The target is a LytT family two-component response regulator from Arcicella, possibly just one domain of it. The starting design is a 65-residue minibinder with two helices followed by a tail containing a short strand. All structures and binding effects described here are computed predictions, and none has been measured.

Target sequence: MSNLIAHRDALLTVDSKRNIALFIDRIIMLKGEGNYTLFHLRDGKAKMFAHCINTYEEILQAKGFLRVHKSFMVNPQYVIDYNSDDSKLVLQNNLTASVSRRRKGILKEV

Starting binder: LSKKMKIFINIYIDIVTSFINGEISTEDFIEEIRDLIRLVILWLKNGGKESEEEMLILFSSSSSQ

In silico complex, binder last:
């Protein structure tokens, strides 16, 4: 018996009122822009929806996405490299995402 | 139409529109249509239900009166 119950887990509803959903495994990363979230997709398209990035965080973290910055969530499936010199992830389709430093005390006046 | 079927229709329209406008490749179009069809088939095999928890309510409520 193959994966018959996976359909709810394969889609993210990005606009419930308009019945719009995306394939989760096609999402490279999210960029938060105020009250909007820009979704960068595997096919090279970017789509914007009127919800802040926090709206999607719990659902996408359960699917393995990483909140690497207040303005970025990334799908690790598409991460190519990490540049430690500028603290940026390099993703497929020439995308980059900044990684915030989370070590307390590192950022204080030092 | 059910909410899930409306979602499937909107995904279909988006895929087709993107392909017609030259925004996705033929290879991506075929893959996305195939994945959508697989999800519709899985949904139909599950009786076309919006939610699985609705089936449990019928067993417990009648004896509580």
């Amino acid at each position: 018996m193959s994966n018959l119950i996976a359909h709810r887990d394969a889609l993210l509803t990005v606009d419930s009122k308009r019945n719009i959903a995306l394939f989760i495994d096609r999402i490279i990363m999210l960029k938060g822009e105020g009250n909007y979230t820009l979704f960068h997709l595997r096919d090279g398209k970017a789509k914007m929806f009127a919800h802040c990035i926090n709206t999607y965080e719990e659902i996408l973290q359960a699917k393995g996405f990483l909140r690497v910055h207040k303005s970025f969530m990334v799908n690790p499936q598409y991460v190519i490299d990490y540049n430690s010199d500028d603290s940026k992830l390099v993703l497929q389709n020439n995308l980059t995402a900044s990684v915030s430093r989370r070590r307390k005390g590192i950022l204080k006046e030092v | 139409l059910s909410k899930k079927m409306k979602i499937f229709i909107n995904i279909y329209i988006d895929i087709v529109t993107s392909f017609i406008n030259g925004e996705i490749s033929t290879e991506d179009f075929i893959e996305e249509i195939r994945d959508l069809i697989r999800l519709v088939i899985l949904w139909l095999k599950n009786g076309g239900k919006e939610s699985e928890e609705e089936m449990l309510i019928l067993f417990s409520s009648s004896s509580s009166q």

The binder's I11 and L39 rest against the target's hydrophobic L11 and F23. Along the first helix, K3, K6, I7 and N10 gather around target N19. The binder's acidic D14, E23, E31 and D35 form salt bridges with the target's K47, K45, R42 and R26. Each trial alters the template, meaning the best design so far.

What happens with E31Y and L39F together? Binder E31 pairs with target R26 and R42, while L39 lies against target A10, L11 and F23. The combination is expected to hurt, and the binder has no reliable placement. Tyrosine gives up the charge that suits two arginines, and phenylalanine may crowd the hydrophobic patch, so either could be responsible.

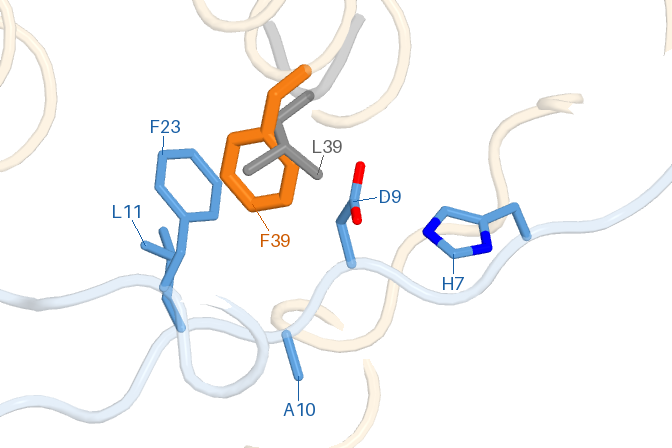
L39F near target A10, L11 and F23, with the old side chain gray, the new one orange and target residues blue. In every panel, a dashed line is a polar contact in that particular model; the text follows the consensus of the predictions, so the two can differ.

How about S18D with D35Q? In the first helix, S18 only grazes target K45, while D35 in the second contacts target F23 and pairs with R26. The modelled interaction gets weaker, and the binding position becomes uncertain. Neutral glutamine cannot keep the salt bridge, though the new aspartate may also contribute.

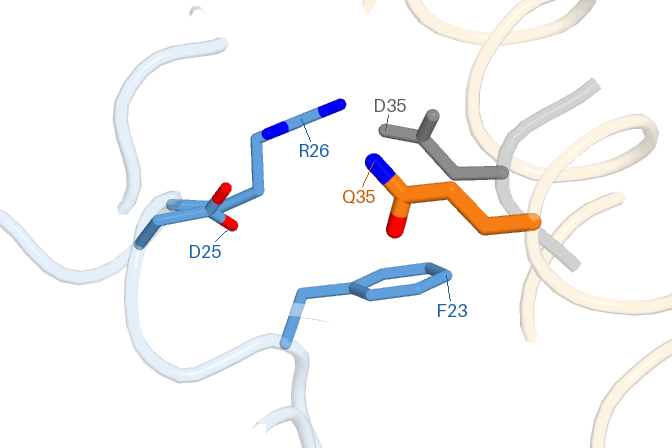
D35Q overlaid on the template's pose, beside target F23, D25 and R26.

What follows from E23M and L42I? E23, in the loop between the helices, forms a salt bridge with target K45, and L42 has no consistent partner. This pair is predicted to be harmful and leaves no dependable arrangement. Losing the charge pair is a plausible cause, but this trial alone cannot separate the substitutions.

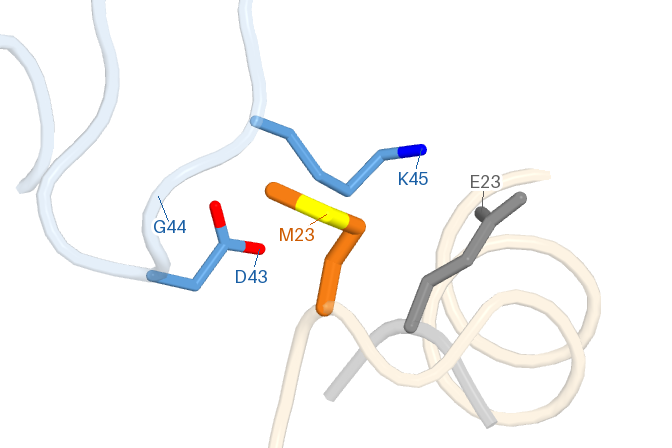
E23M overlaid on the template's pose, near target D43 and K45.

What does L58D do in the binder's short strand, where the leucine makes no lasting contact with the target? It is expected to hurt, and the complex is no longer clearly defined. No lost contact explains this, although aspartate's low strand propensity might play a part.

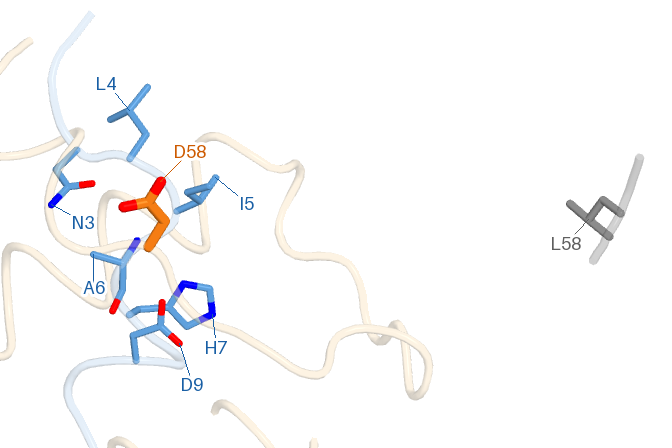
L58D overlaid on the template's pose, near target A6, H7 and D9.

And L42I alone, at that second-helix position without a regular partner? It is predicted to be harmless, with no real gain, so the template keeps leucine. The isoleucine just brushes target A6. Such a mild swap being tolerated points to E23M as the likelier problem in the earlier pair.

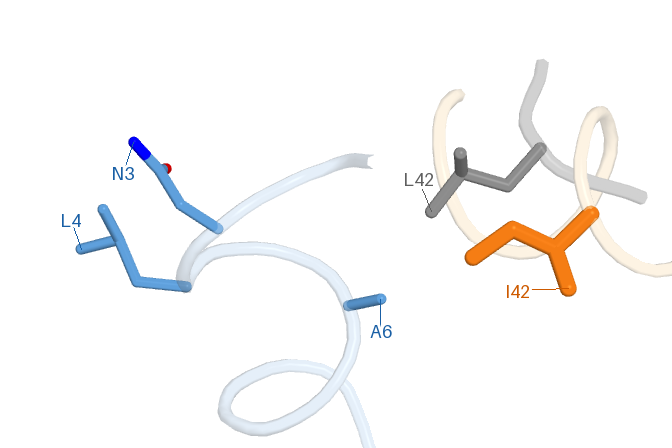
L42I near target N3, L4 and A6.

What if S18E replaces the serine that grazes target K45? The modelled interaction gets weaker, and the binder finds no convincing position. An acid beside a lysine looks attractive, but there may be little room here for more than serine. That would also fit the result with S18D.

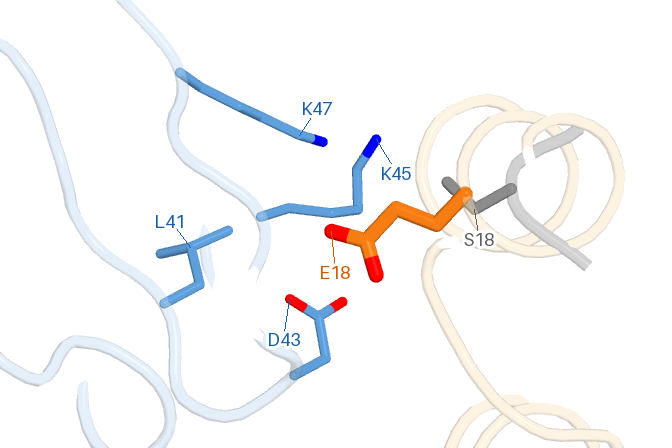
S18E overlaid on the template's pose, near target D43, K45 and K47.

How do K3N and I11Y fare in the first helix? K3 hydrogen-bonds to target N19 and the backbone of S16, and I11 nestles against target L11 and F23. Together they are predicted to be harmful, leaving the placement unresolved. Asparagine may be too short to reach lysine's partners, or tyrosine too bulky and polar for the patch.

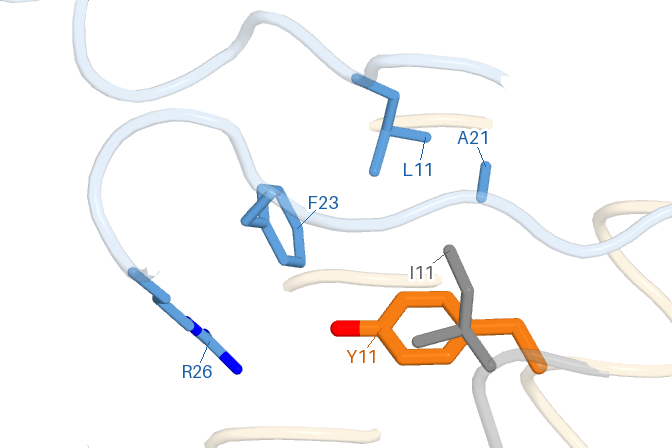
I11Y near target L11, A21 and F23.

What about L39W, which enlarges the leucine lying against target A10, L11 and F23? This substitution is expected to hurt, and no trustworthy pose emerges. Considered alongside the pair containing L39F, it suggests that this spot suits a compact aliphatic side chain better than an aromatic ring.

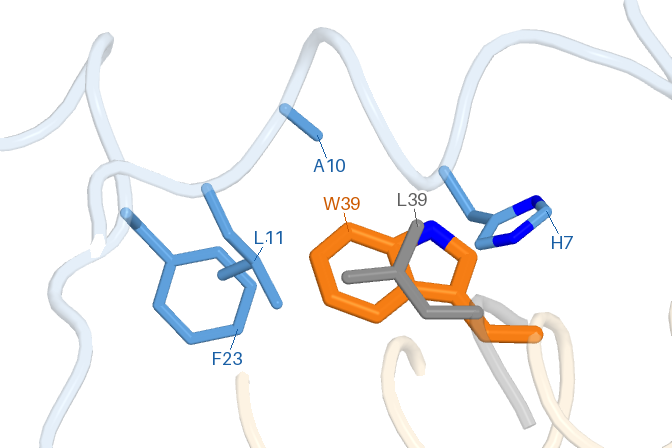
L39W overlaid on the template's pose, near target A10, L11 and F23.

What comes of E54P, in the loop before the binder's strand, where the glutamate has no regular contact with the target? It is predicted to be helpful and becomes the new template. The proline also lacks a steady partner, but the binder repositions, and its I57 gains a backbone hydrogen bond with the backbone of target L11. Proline restricts the chain, which may hold the strand ready to pair.

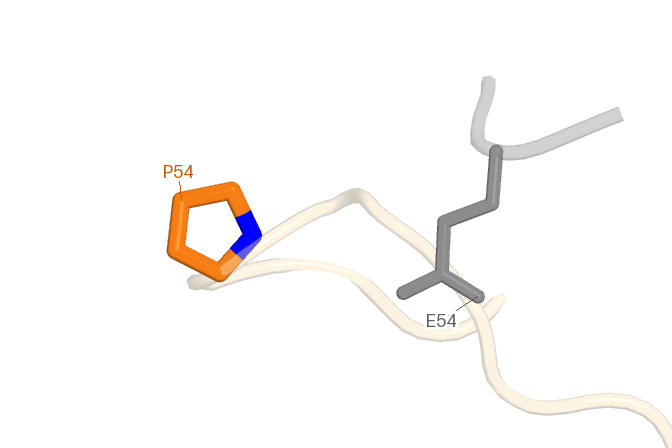
E54P, with the old binder overlaid on the new pose and no target residue close enough to draw.

What does F59A do just past the strand, where the phenylalanine has no persistent partner? The modelled interaction gets weaker. Alanine makes only a glancing contact with target T13, and the contacts do not explain the decline.

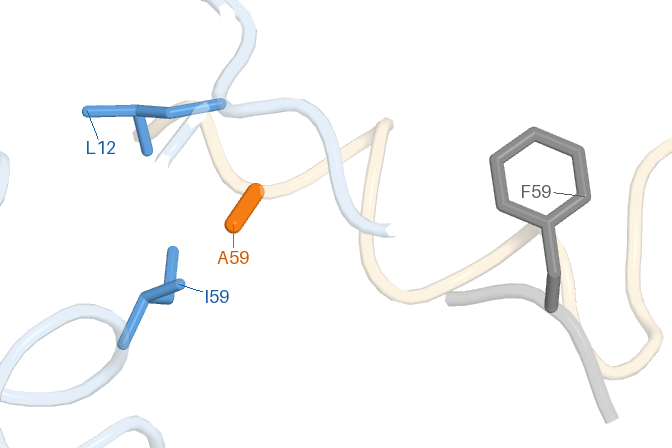
F59A near target L12 and I59, with the old binder overlaid on the new pose.

How does F59W, a larger ring in place of that same unengaged phenylalanine, compare? It is expected to hurt, even though tryptophan settles against target A6 and D9. Added contact does not guarantee a better design, and the reason for this result is unclear.

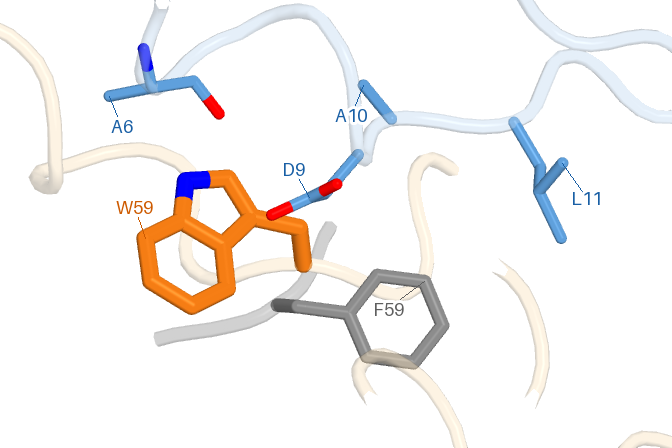
F59W near target A6, D9 and L11.

What results from E31K with L58H? E31 bridges to target R26 and R42, while L58 still has no stable contact. The pair is predicted to be harmful. Binder H58 hydrogen-bonds to target K63, L56 leans on that same lysine, and F59 gains a backbone hydrogen bond with target D9. However, K31 now puts a positive charge near target R42, and exchanging attraction for repulsion probably outweighs those gains.

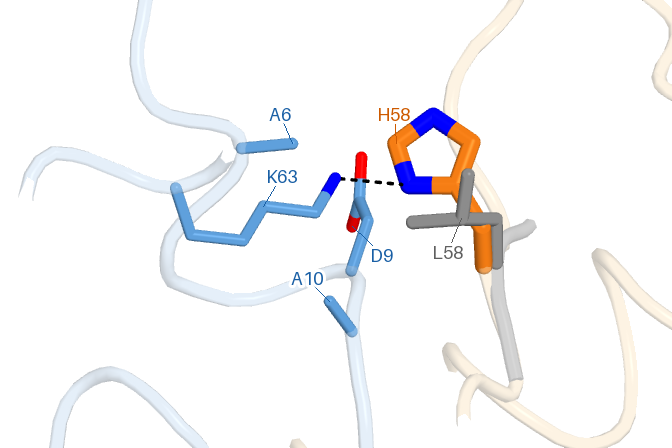
L58H near target A6, D9 and K63.

What about F59P, a proline where phenylalanine has no fixed partner? The modelled interaction gets weaker. Proline finds no partner either, and although binder E32 no longer sits close to the like-charged target D43, that relief is not enough. Three different replacements now suggest that phenylalanine matters in a way these contacts do not show.

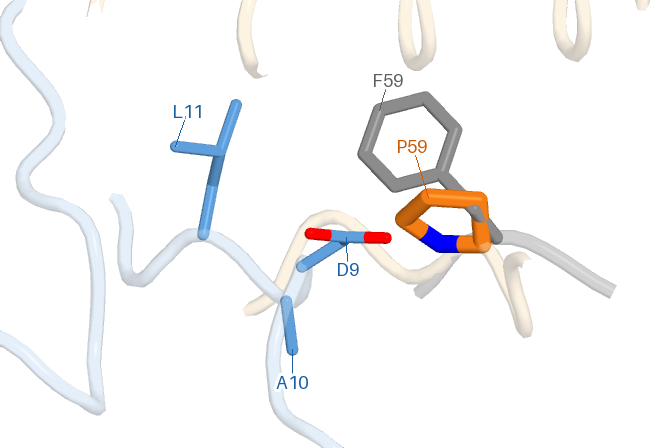
F59P near target D9, A10 and L11.

How do S18W and E32H play out? In the current template S18 hydrogen-bonds to target K45, and E32 lies near the negative charge of target D43. The combination is expected to hurt badly, with no credible placement. Tryptophan cannot reproduce serine's small polar contact, which fits the idea of limited room, but histidine's share is unknown.

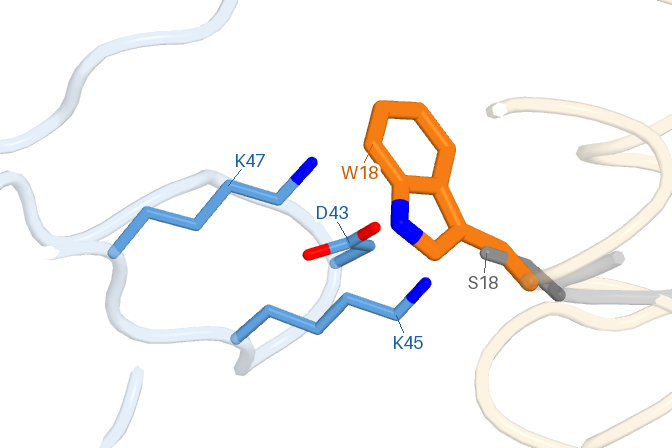
S18W overlaid on the template's pose, near target D43, K45 and K47.

What happens with I7Y and S63P? I7 rests against target N19, while S63, near the binder's end, has no lasting contact. The modelled interaction gets much weaker, and the binder's position is again uncertain. Tyrosine may crowd the first helix against the target, though an effect of the proline cannot be excluded.

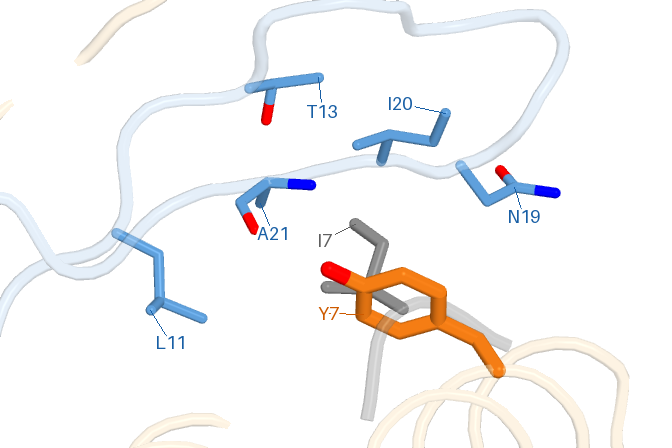
I7Y overlaid on the template's pose, near target T13, N19 and A21.

What do E32Q and M55G bring? E32 sits near the like-charged target D43, and M55, just before the strand, only skims target L11. The pair is predicted to be very helpful and is carried forward as the template. Q32 hydrogen-bonds to target D43 and lies against R26, while G55 forms a backbone hydrogen bond with target T13. Binder S18 and I24 now press against target K45, and D28 against D43, while E23 loses its close packing with K45 but keeps the salt bridge. Glutamine plausibly turns repulsion into attraction, and glycine may let the backbone approach and extend the strand pairing. Neither is tested alone, so the credit belongs to the pair.

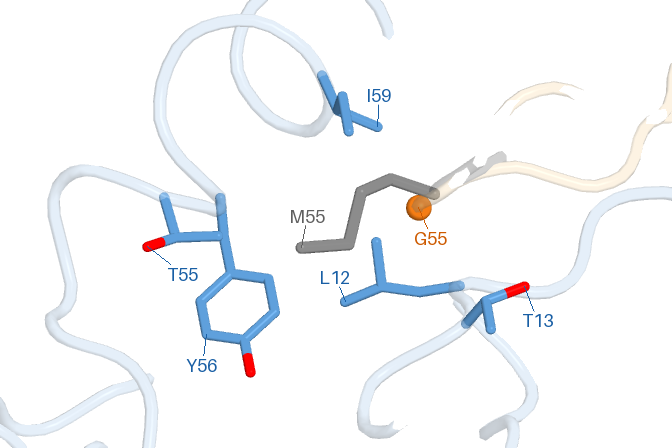
M55G near target L12, T13 and I59.

How does this template respond to D28E with F59A? D28 touches target D43, and F59 now rests against target D9 and L11, with a backbone hydrogen bond to D9. The change is expected to hurt. E28 gains salt bridges with target R26 and R42 but lies close to the negative D43, and A59 trades its former contacts for one with target L12. The binder moves, S18 and I24 lose their packing against target K45, and a repulsion between binder R34 and target R26 disappears. F59A is the likelier cause, given its earlier result alone, but D28E may contribute.

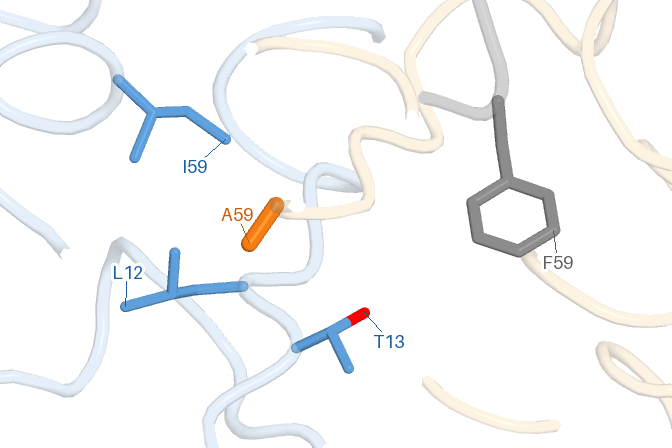
F59A near target L12, T13 and I59, with the old binder overlaid on the new pose.

The best design overall carries E32Q, E54P and M55G. Its interface is modelled with confidence, and its predicted binding is far better than that of the start.

Final binder: LSKKMKIFINIYIDIVTSFINGEISTEDFIEQIRDLIRLVILWLKNGGKESEEPGLILFSSSSSQ

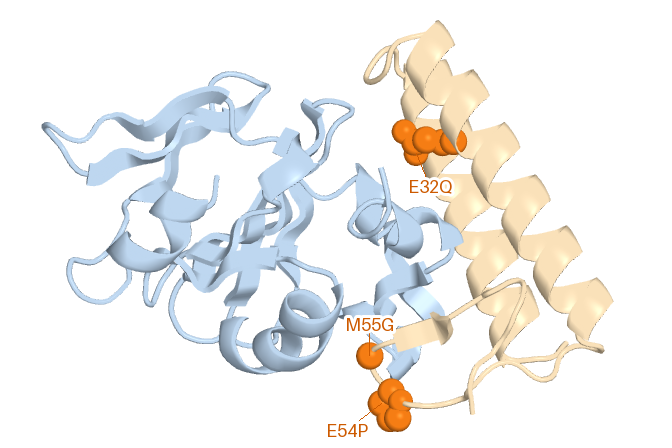
The final complex, with the target pale blue, the binder pale orange and side chains that differ from the start as orange spheres.

For this target, the predictions favor compact hydrophobic residues at binder positions 11 and 39, covering target L11 and F23, with K3, I7 and N10 retained around target N19. They favor acids at binder positions 14, 23, 31 and 35, facing the target's K47, K45, R42 and R26, along with a small serine at 18 and a neutral glutamine at 32 beside target D43. In the tail, they favor P54, G55, L58 and F59, with the backbone at 55, 57 and 59 bonding to target T13, L11 and D9. The changes to avoid appear to be aromatic rings at binder positions 7, 11 and 39, larger residues at 18, loss or reversal of the paired negative charges, aspartate at 58 and replacement of F59, although several of these warnings rest only on paired substitutions.